The target is a HicB family antitoxin of a type II toxin-antitoxin system, from a candidate division KSB1 bacterium.

Target sequence: MNKTQAGFIVLTVIFKFEDDVWTAECKELGTATFGDTIQEAERDIQEAILLHLNTLEQVGERERFFREHDIEIYPTKPQMMHIDLPFDPGILVSQRIEPVNQLVCA

Its site spans strands, which offer backbone hydrogen bonds and an aromatic side chain, and helices, which carry both acidic and nonpolar patches. The binder is a nanobody that meets this surface with its CDR1 and CDR3 loops.

Starting binder sequence: QVQLVESGGGLVQAGGSLKVSCAASGRGFRYYVLAWFRQAPGKEREFVSGIWRDGSAKYADSVKGRFTISRDNTKNTVSLQMDSLKPEDTAVYYCAASKYSTFGFYLEKAYDYWGQGTQVTVSS

Co-folded model of the target and the binder:
């Protein structure tokens, strides 16, 4: 008898302008994409994150992946966290709080 | 957007070697995840090999040690060197590309761009 509740993970996305495109990488998941503008890269990295997480759930690999990559699921929405940022004019960092389903015993 | 065209397929005897190549047109080739899939008659299309933008590669267990994927970002090509070929490698080989580097790289649904395929036939 399992129920799902929202849990939360904290993700860090790094945007870089390189070779005339914007690249975006999610550090915790290792997923990445690129776009011609920062807005395109921002939209596309969100799609990549969702695809990654949905695929992990569908194939039953989420628990192993999160454990191997030290990804903590918080039971409530976490507070804003300080991110160490190098000052580089070509690098932007965004912190995202992503909801995920969490199994709980009923 | 990217367009993909495969070449290099053909008939080869078991134990032989063959190289298939895929030419890409469009911007941003060096940032795509590139993959080869194959489909034998009457079977579902299956992942063969993939290569990420940093050059790292993954292989299906059935081809590890026999196949080598490579990419040339100067010529916008991805290639699959196939050695020690077996009759079970007979299939149409498809080149695929995705803007996303993500966990599901071995699944068809991760790839939005596909070539037309090239036939590889391995005879006994």
């Amino acid at each position: 008898m399992n129920k799902t509740q929202a849990g939360f993970i904290v993700l860090t996305v790094i945007f870089k302008f390189e070779d005339d495109v914007w690249t975006a990488e999610c550090k915790e998941l290792g997923t990445a994409t690129f776009g011609d503008t920062i807005q395109e890269a921002e939209r596309d990295i969100q799609e990549a994150i969702l695809l990654h997480l949905n695929t992990l759930e569908q194939v039953g690999e989420r628990e192993r992946f999160f454990r191997e990559h030290d990804i903590e699921i918080y039971p409530t929405k976490p507070q804003m966290m300080h991110i160490d940022l190098p000052f580089d004019p070509g690098i932007l960092v965004s912190q995202r709080i992503e909801p995920v389903n969490q199994l709980v015993c009923a | 957007q990217v367009q993909l065209v495969e070449s290099g397929g053909g008939l080869v005897q078991a134990g032989g070697s063959l190289k298939v190549s895929c030419a890409a047109s469009g911007r941003g080739f060096r940032y795509y995840v590139l993959a080869w899939f194959r489909q034998a008659p009457g079977k579902e299309r299956e992942f063969v090999s993939g290569i990420w933008r940093d050059g790292s590669a993954k292989y299906a267990d059935s081809v590890k040690g026999r196949f080598t994927i490579s990419r040339d970002n100067t010529k916008n090509t991805v290639s699959l060197q196939m050695d020690s070929l077996k009759p079970e490698d007979t299939a149409v080989y498809y080149c695929a590309a995705s803007k996303y580097s993500t966990f599901g790289f071995y699944l068809e649904k991760a790839y939005d761009y596909w070539g037309q395929g090239t036939q590889v036939t391995v005879s006994s």

Residues are numbered sequentially along each chain, not by an antibody scheme. All structures and binding outcomes here are computed predictions, and none comes from an assay. Each candidate makes replacements in the parent, the best binder so far.

What happens on changing serine 101 to histidine in CDR3?

Result: The replacement is predicted to be harmless, and the parent stays. Both residues rest against the target's Ala32 and use their backbone to hydrogen-bond with it and with Thr31. These bonds need no particular side chain, which probably explains the tolerance.

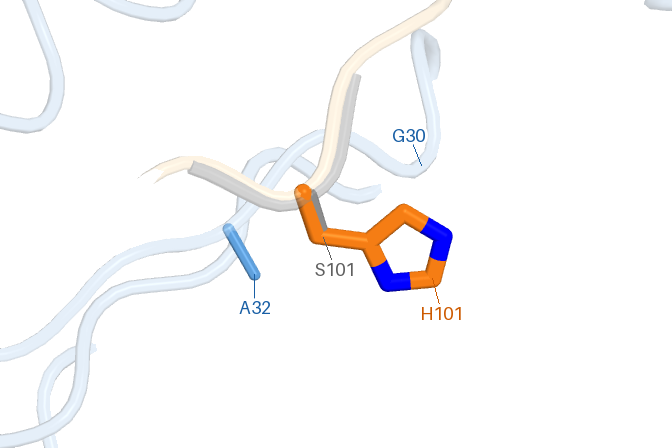
Serine 101 to histidine, with the old side chain gray, the new one orange and the target's Gly30 and Ala32 blue. Dashes in these pictures mark polar contacts in a single prediction; the description keeps to bonds found in a majority of the models.

What does phenylalanine 103 to asparagine do in CDR3?

Result: Computed binding goes down. The binder's Phe103 lies against the target's His52, Thr55, Leu56, Val59, Glu61 and Phe65, whereas Asn103 reaches only His52. The binder's Thr102 also loses its hydrogen bond to that histidine. A small polar amide seems a poor substitute for a ring on this largely nonpolar patch.

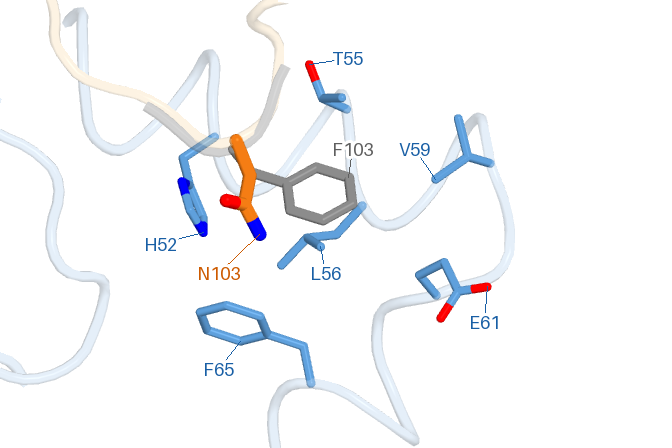
Phenylalanine 103 to asparagine, with the target's His52, Leu56, Val59 and Phe65.

How do tyrosine 100 to tryptophan, threonine 102 to methionine and tyrosine 106 to valine fare together?

Result: The modelled interaction gets far weaker. In the parent's CDR3, Tyr100 hydrogen-bonds to the target's Glu47, Thr102 bonds to its His52, and Tyr106 grazes its Val59. The candidate cannot be placed reliably on the target, so its contacts are unknown. Crowding by the two larger side chains is only one possible cause.

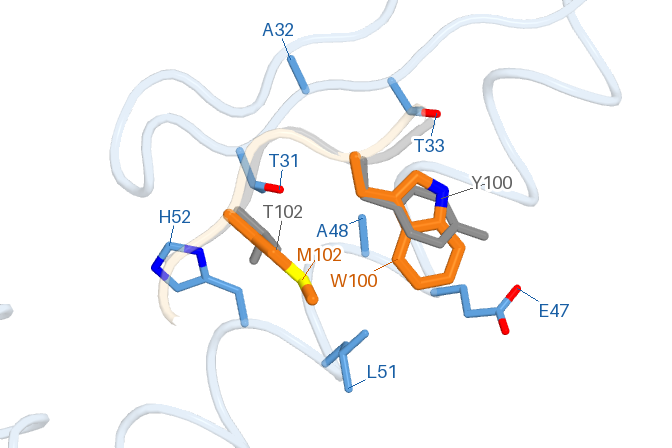
Tyrosine 100 to tryptophan and threonine 102 to methionine, with the target's Thr33, Glu47, Leu51 and His52.

What about arginine 30 to asparagine in CDR1, with phenylalanine 103 to methionine?

Result: The pair is predicted to be harmful. The binder's Asn30 gives up a salt bridge to the target's Asp19. Its Met103 still touches the target's His52, Thr55 and Leu56 but misses Val59, Glu61 and Phe65. Either loss could be responsible.

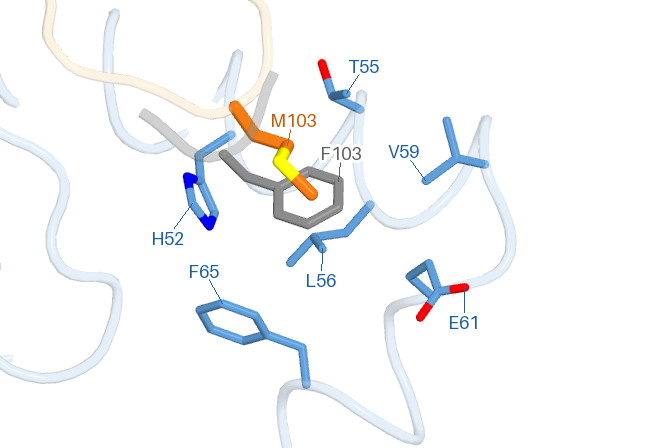
Phenylalanine 103 to methionine, with the target's His52, Thr55, Leu56 and Phe65.

What follows from tyrosine 32 to lysine in CDR1 and tyrosine 100 to phenylalanine?

Result: Computed binding holds level, and the parent is kept. The binder's Lys32 touches the target's Ala32 and Thr33 in addition to Phe34. Lacking a hydroxyl, its Phe100 trades a hydrogen bond with the target's Glu47 for packing. The binder's Arg30 and Tyr31 lose their bonds to the target's Asp19, so gains and losses may cancel.

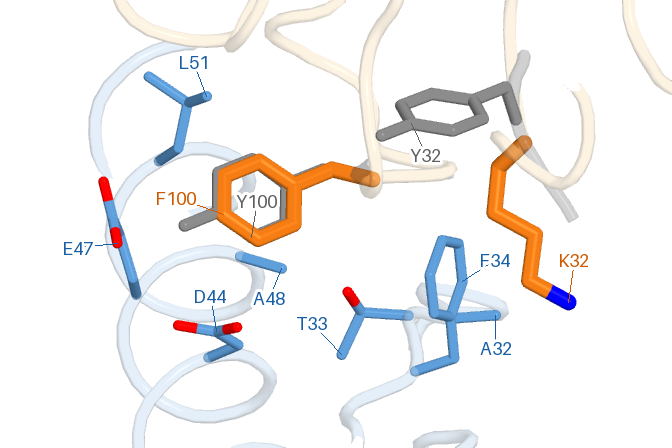
Tyrosine 32 to lysine and tyrosine 100 to phenylalanine, with the target's Thr33, Phe34 and Glu47.

And tyrosine 32 to histidine alone?

Result: The modelled interaction is essentially unchanged, and the replacement is not kept. Either ring leans on the target's Phe34, suggesting that this contact does not specifically need tyrosine.

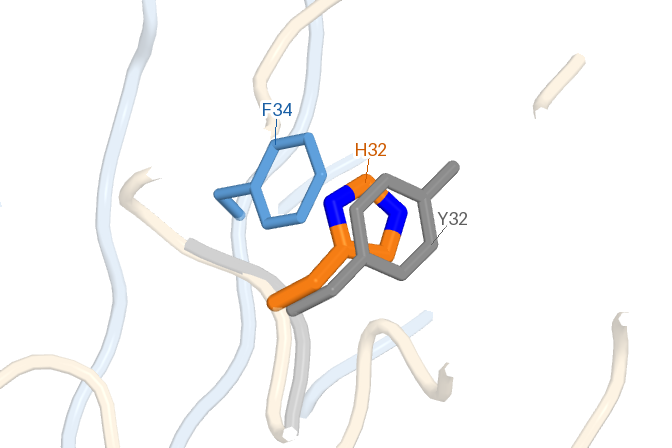
Tyrosine 32 to histidine, with the target's Phe34.

What comes of tyrosine 31 to arginine in CDR1, with tyrosine 100 to phenylalanine?

Result: Computed binding goes up, and this candidate becomes the parent. The binder's Arg31 keeps contact with the target's Val21 and Phe34 but drops tyrosine's contacts with Asp19 and Thr23. Its Phe100 sits against the target's Thr33, Asp44, Glu47 and Ala48. Elsewhere, CDR3 loses three hydrogen bonds while gaining one to the target's Ala48 backbone and packing against Leu51 and Thr55. A positive charge may suit the acidic surroundings, but neither replacement is tested alone.

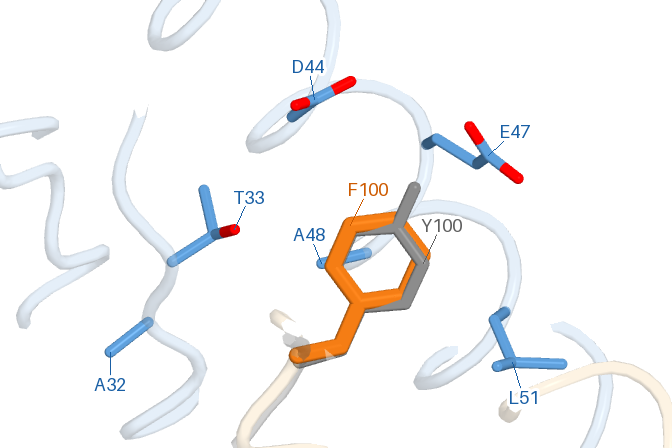
Tyrosine 100 to phenylalanine, with the target's Thr33, Asp44, Glu47 and Ala48.

How does this parent respond to serine 101 to asparagine and phenylalanine 103 to glycine?

Result: Computed binding goes down sharply. The binder's Asn101 preserves serine's contacts with the target's Ala32. Its Gly103 retains the backbone bond to the target's His52 but has no side chain to cover that residue, Thr55, Leu56, Val59 or Glu61. The missing ring is the likelier cause, though the replacements come together.

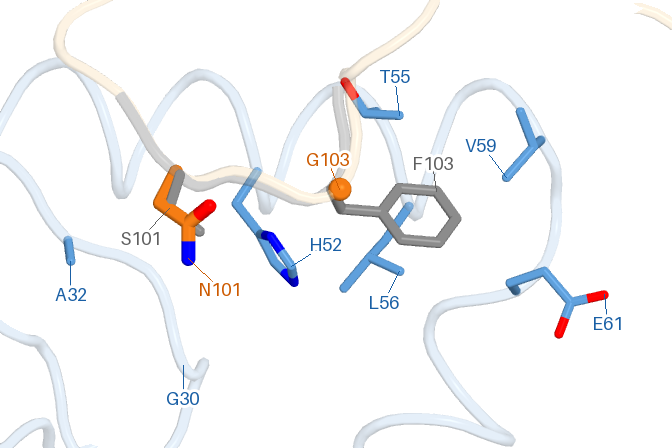
Serine 101 to asparagine and phenylalanine 103 to glycine, with the target's Ala32, His52, Leu56 and Val59.

What is the effect of glycine 28 to asparagine, alanine 110 to glutamate and aspartate 112 to histidine?

Result: The set is predicted to be helpful, and all three are carried forward. In CDR1, Asn28 reaches the target's Phe34, where glycine has no lasting contact. In CDR3, position 110 still only brushes the target's Leu51, and position 112 has no stable partner before or after. The binder's Thr102 exchanges bonds to the target's Ala48 and His52 backbone for packing. These contacts do not single out a cause.

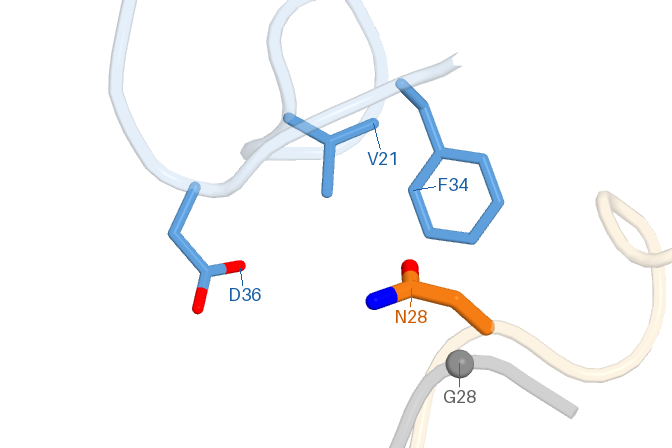
Glycine 28 to asparagine, with the target's Val21, Phe34 and Asp36.

What does glutamate 110 to valine do by itself?

Result: The modelled interaction gets stronger, making this the new parent. The binder's Val110 settles against the target's Leu51, which glutamate only skims. A branched nonpolar side chain plausibly suits leucine better than a charged one does. The binder's Thr102 also regains its bonds to the target's Ala48 and His52 backbone.

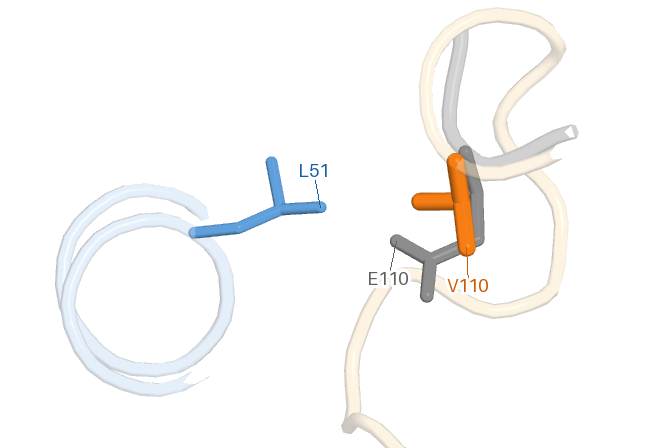
Glutamate 110 to valine, with the target's Leu51.

How do phenylalanine 100 to glutamine and serine 101 to threonine compare with the parent?

Result: Together they are predicted to be harmful. The binder's Gln100 hydrogen-bonds to the target's Glu47 but packs only against Ala48. Its Thr101 keeps the backbone bond to the target's Ala32 without the packing. One new hydrogen bond apparently does not repay the lost surface contact.

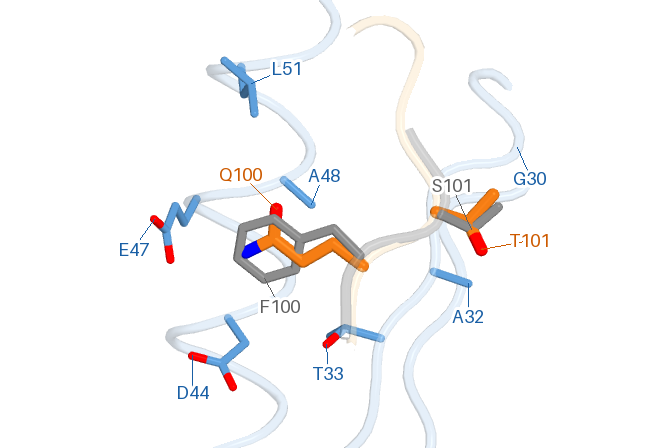
Phenylalanine 100 to glutamine and serine 101 to threonine, with the target's Ala32, Glu47 and Ala48.

What happens with threonine 102 to serine?

Result: Computed binding goes down. The binder's Thr102 hydrogen-bonds to the target's backbone at Ala48 and His52, while Ser102 merely grazes the target's Thr31 and His52. Hydrogen bonds gained elsewhere do not make up the difference. Both residues have a hydroxyl, so threonine's methyl group may help hold it in position.

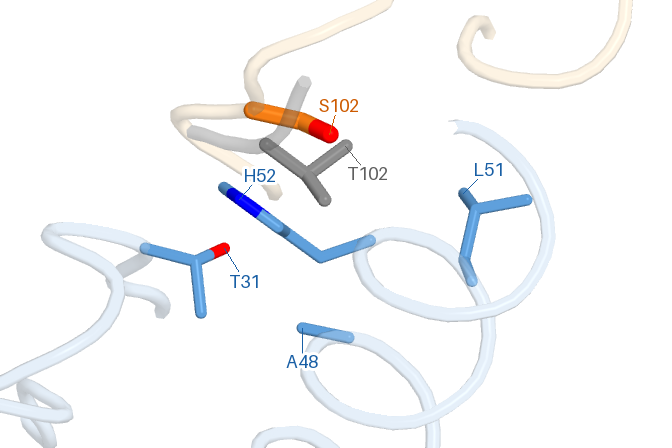
Threonine 102 to serine, with the target's Thr31, Ala48 and His52.

What about combining tyrosine 32 to arginine, phenylalanine 100 to isoleucine and glycine 104 to serine?

Result: The modelled interaction gets much weaker. The binder's Arg32 still meets the target's Phe34, and its Ser104 makes fuller contact with the target's Thr55. Its Ile100, however, touches only the target's Ala48, and binder positions 102 and 103 lose their hydrogen bonds to the helix. This suggests that CDR3 sits less well, with no single replacement clearly to blame.

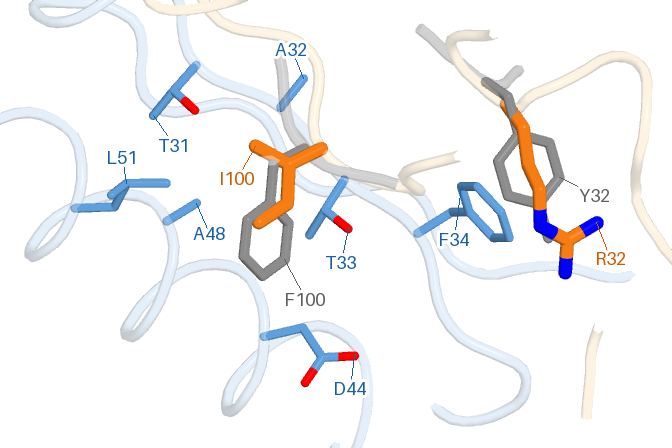
Tyrosine 32 to arginine and phenylalanine 100 to isoleucine, with the target's Phe34, Asp44 and Ala48.

Where do tyrosine 32 to valine and phenylalanine 103 to tyrosine lead?

Result: The pair is predicted to be harmless, and the parent stands. The binder's Val32 maintains contact with the target's Phe34. Its Tyr103 covers the target's His52, Thr55 and Leu56, exchanging Val59 and Glu61 for Phe65. Keeping an aromatic ring probably preserves the fit.

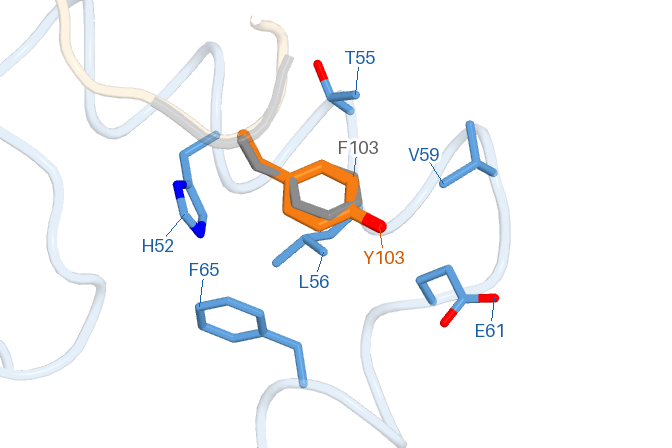
Phenylalanine 103 to tyrosine, with the target's His52, Thr55, Leu56 and Phe65.

What do lysine 99 to leucine, phenylalanine 100 to tyrosine and glycine 104 to alanine do in CDR3?

Result: The modelled interaction gets weaker. The binder's Tyr100 adds a hydrogen bond to the target's Glu47, and its Ala104 touches the target's Leu51 and Thr55. Its Leu99, however, cannot form lysine's salt bridges to the target's Glu40 and Asp44. Losing these may outweigh the added contacts.

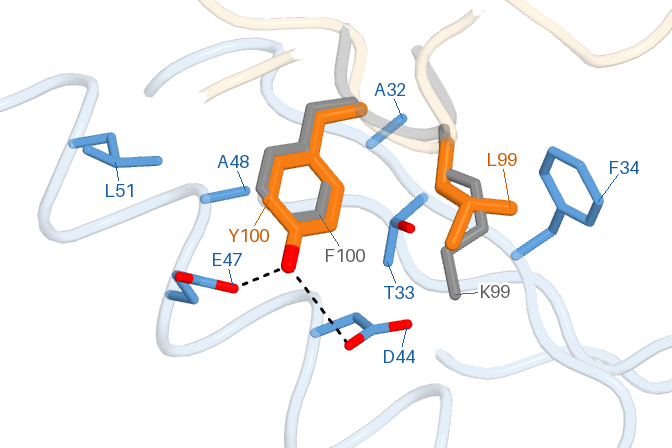
Lysine 99 to leucine and phenylalanine 100 to tyrosine, with the target's Phe34, Asp44 and Glu47.

How does a candidate with lysine 99 to histidine and phenylalanine 100 to leucine fare?

Result: Computed binding stays about the same, and the parent remains. The binder's His99 also lacks the salt bridges, but it touches and hydrogen-bonds to the target's Asp44, which may compensate. Its Leu100 keeps the ring's contacts with the target's Asp44, Glu47 and Ala48, losing Thr33.

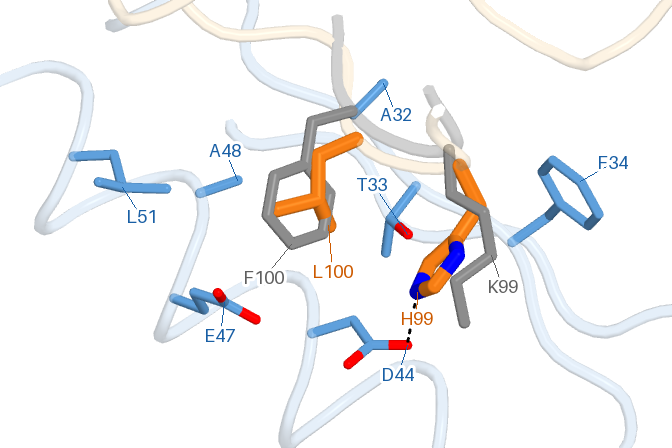
Lysine 99 to histidine and phenylalanine 100 to leucine, with the target's Asp44, Glu47 and Ala48.

The best design overall carries glycine 28 to asparagine, tyrosine 31 to arginine, tyrosine 100 to phenylalanine, alanine 110 to valine and aspartate 112 to histidine. Its predicted binding is far stronger than that of the start, and its interface is modelled with confidence.

Final binder sequence: QVQLVESGGGLVQAGGSLKVSCAASGRNFRRYVLAWFRQAPGKEREFVSGIWRDGSAKYADSVKGRFTISRDNTKNTVSLQMDSLKPEDTAVYYCAASKFSTFGFYLEKVYHYWGQGTQVTVSS

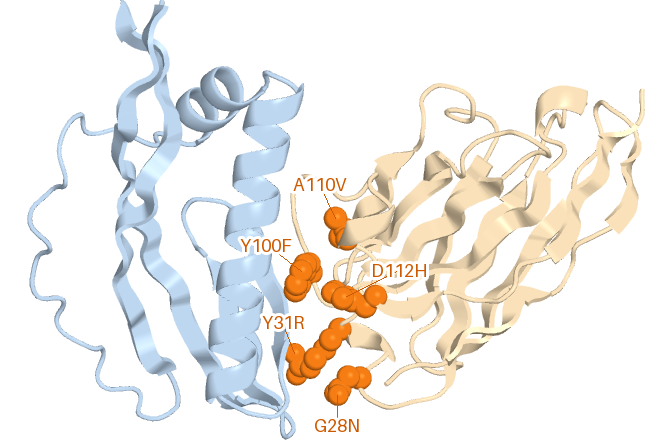
The whole final complex, with the target pale blue, the binder pale orange and the side chains that differ from the start as orange spheres.

The predictions favor an interface carried by binder positions 99 to 103. Position 99 suits a polar partner for the target's Asp44, either lysine or histidine. Position 100 suits phenylalanine, tyrosine or leucine lying across the target's Asp44 and Ala48. Position 101 bonds through its backbone and accepts serine or histidine, while 102 prefers threonine to serine. Position 103 calls for an aromatic ring over the target's His52, Thr55 and Leu56.

Around this core, the predictions favor valine over glutamate at binder position 110, beside the target's Leu51. In the best design, CDR1 surrounds the target's Phe34, with several side chains tolerated at binder position 32. The binder's Arg27 pairs with the target's Asp36, and its Arg30 and Arg31 with the target's Asp19.

The clearest things to avoid are a small side chain at binder position 103 and serine at 102. Leucine at 99 and tryptophan, glutamine or isoleucine at 100 also look unfavorable in the predictions, though each appears only alongside other replacements.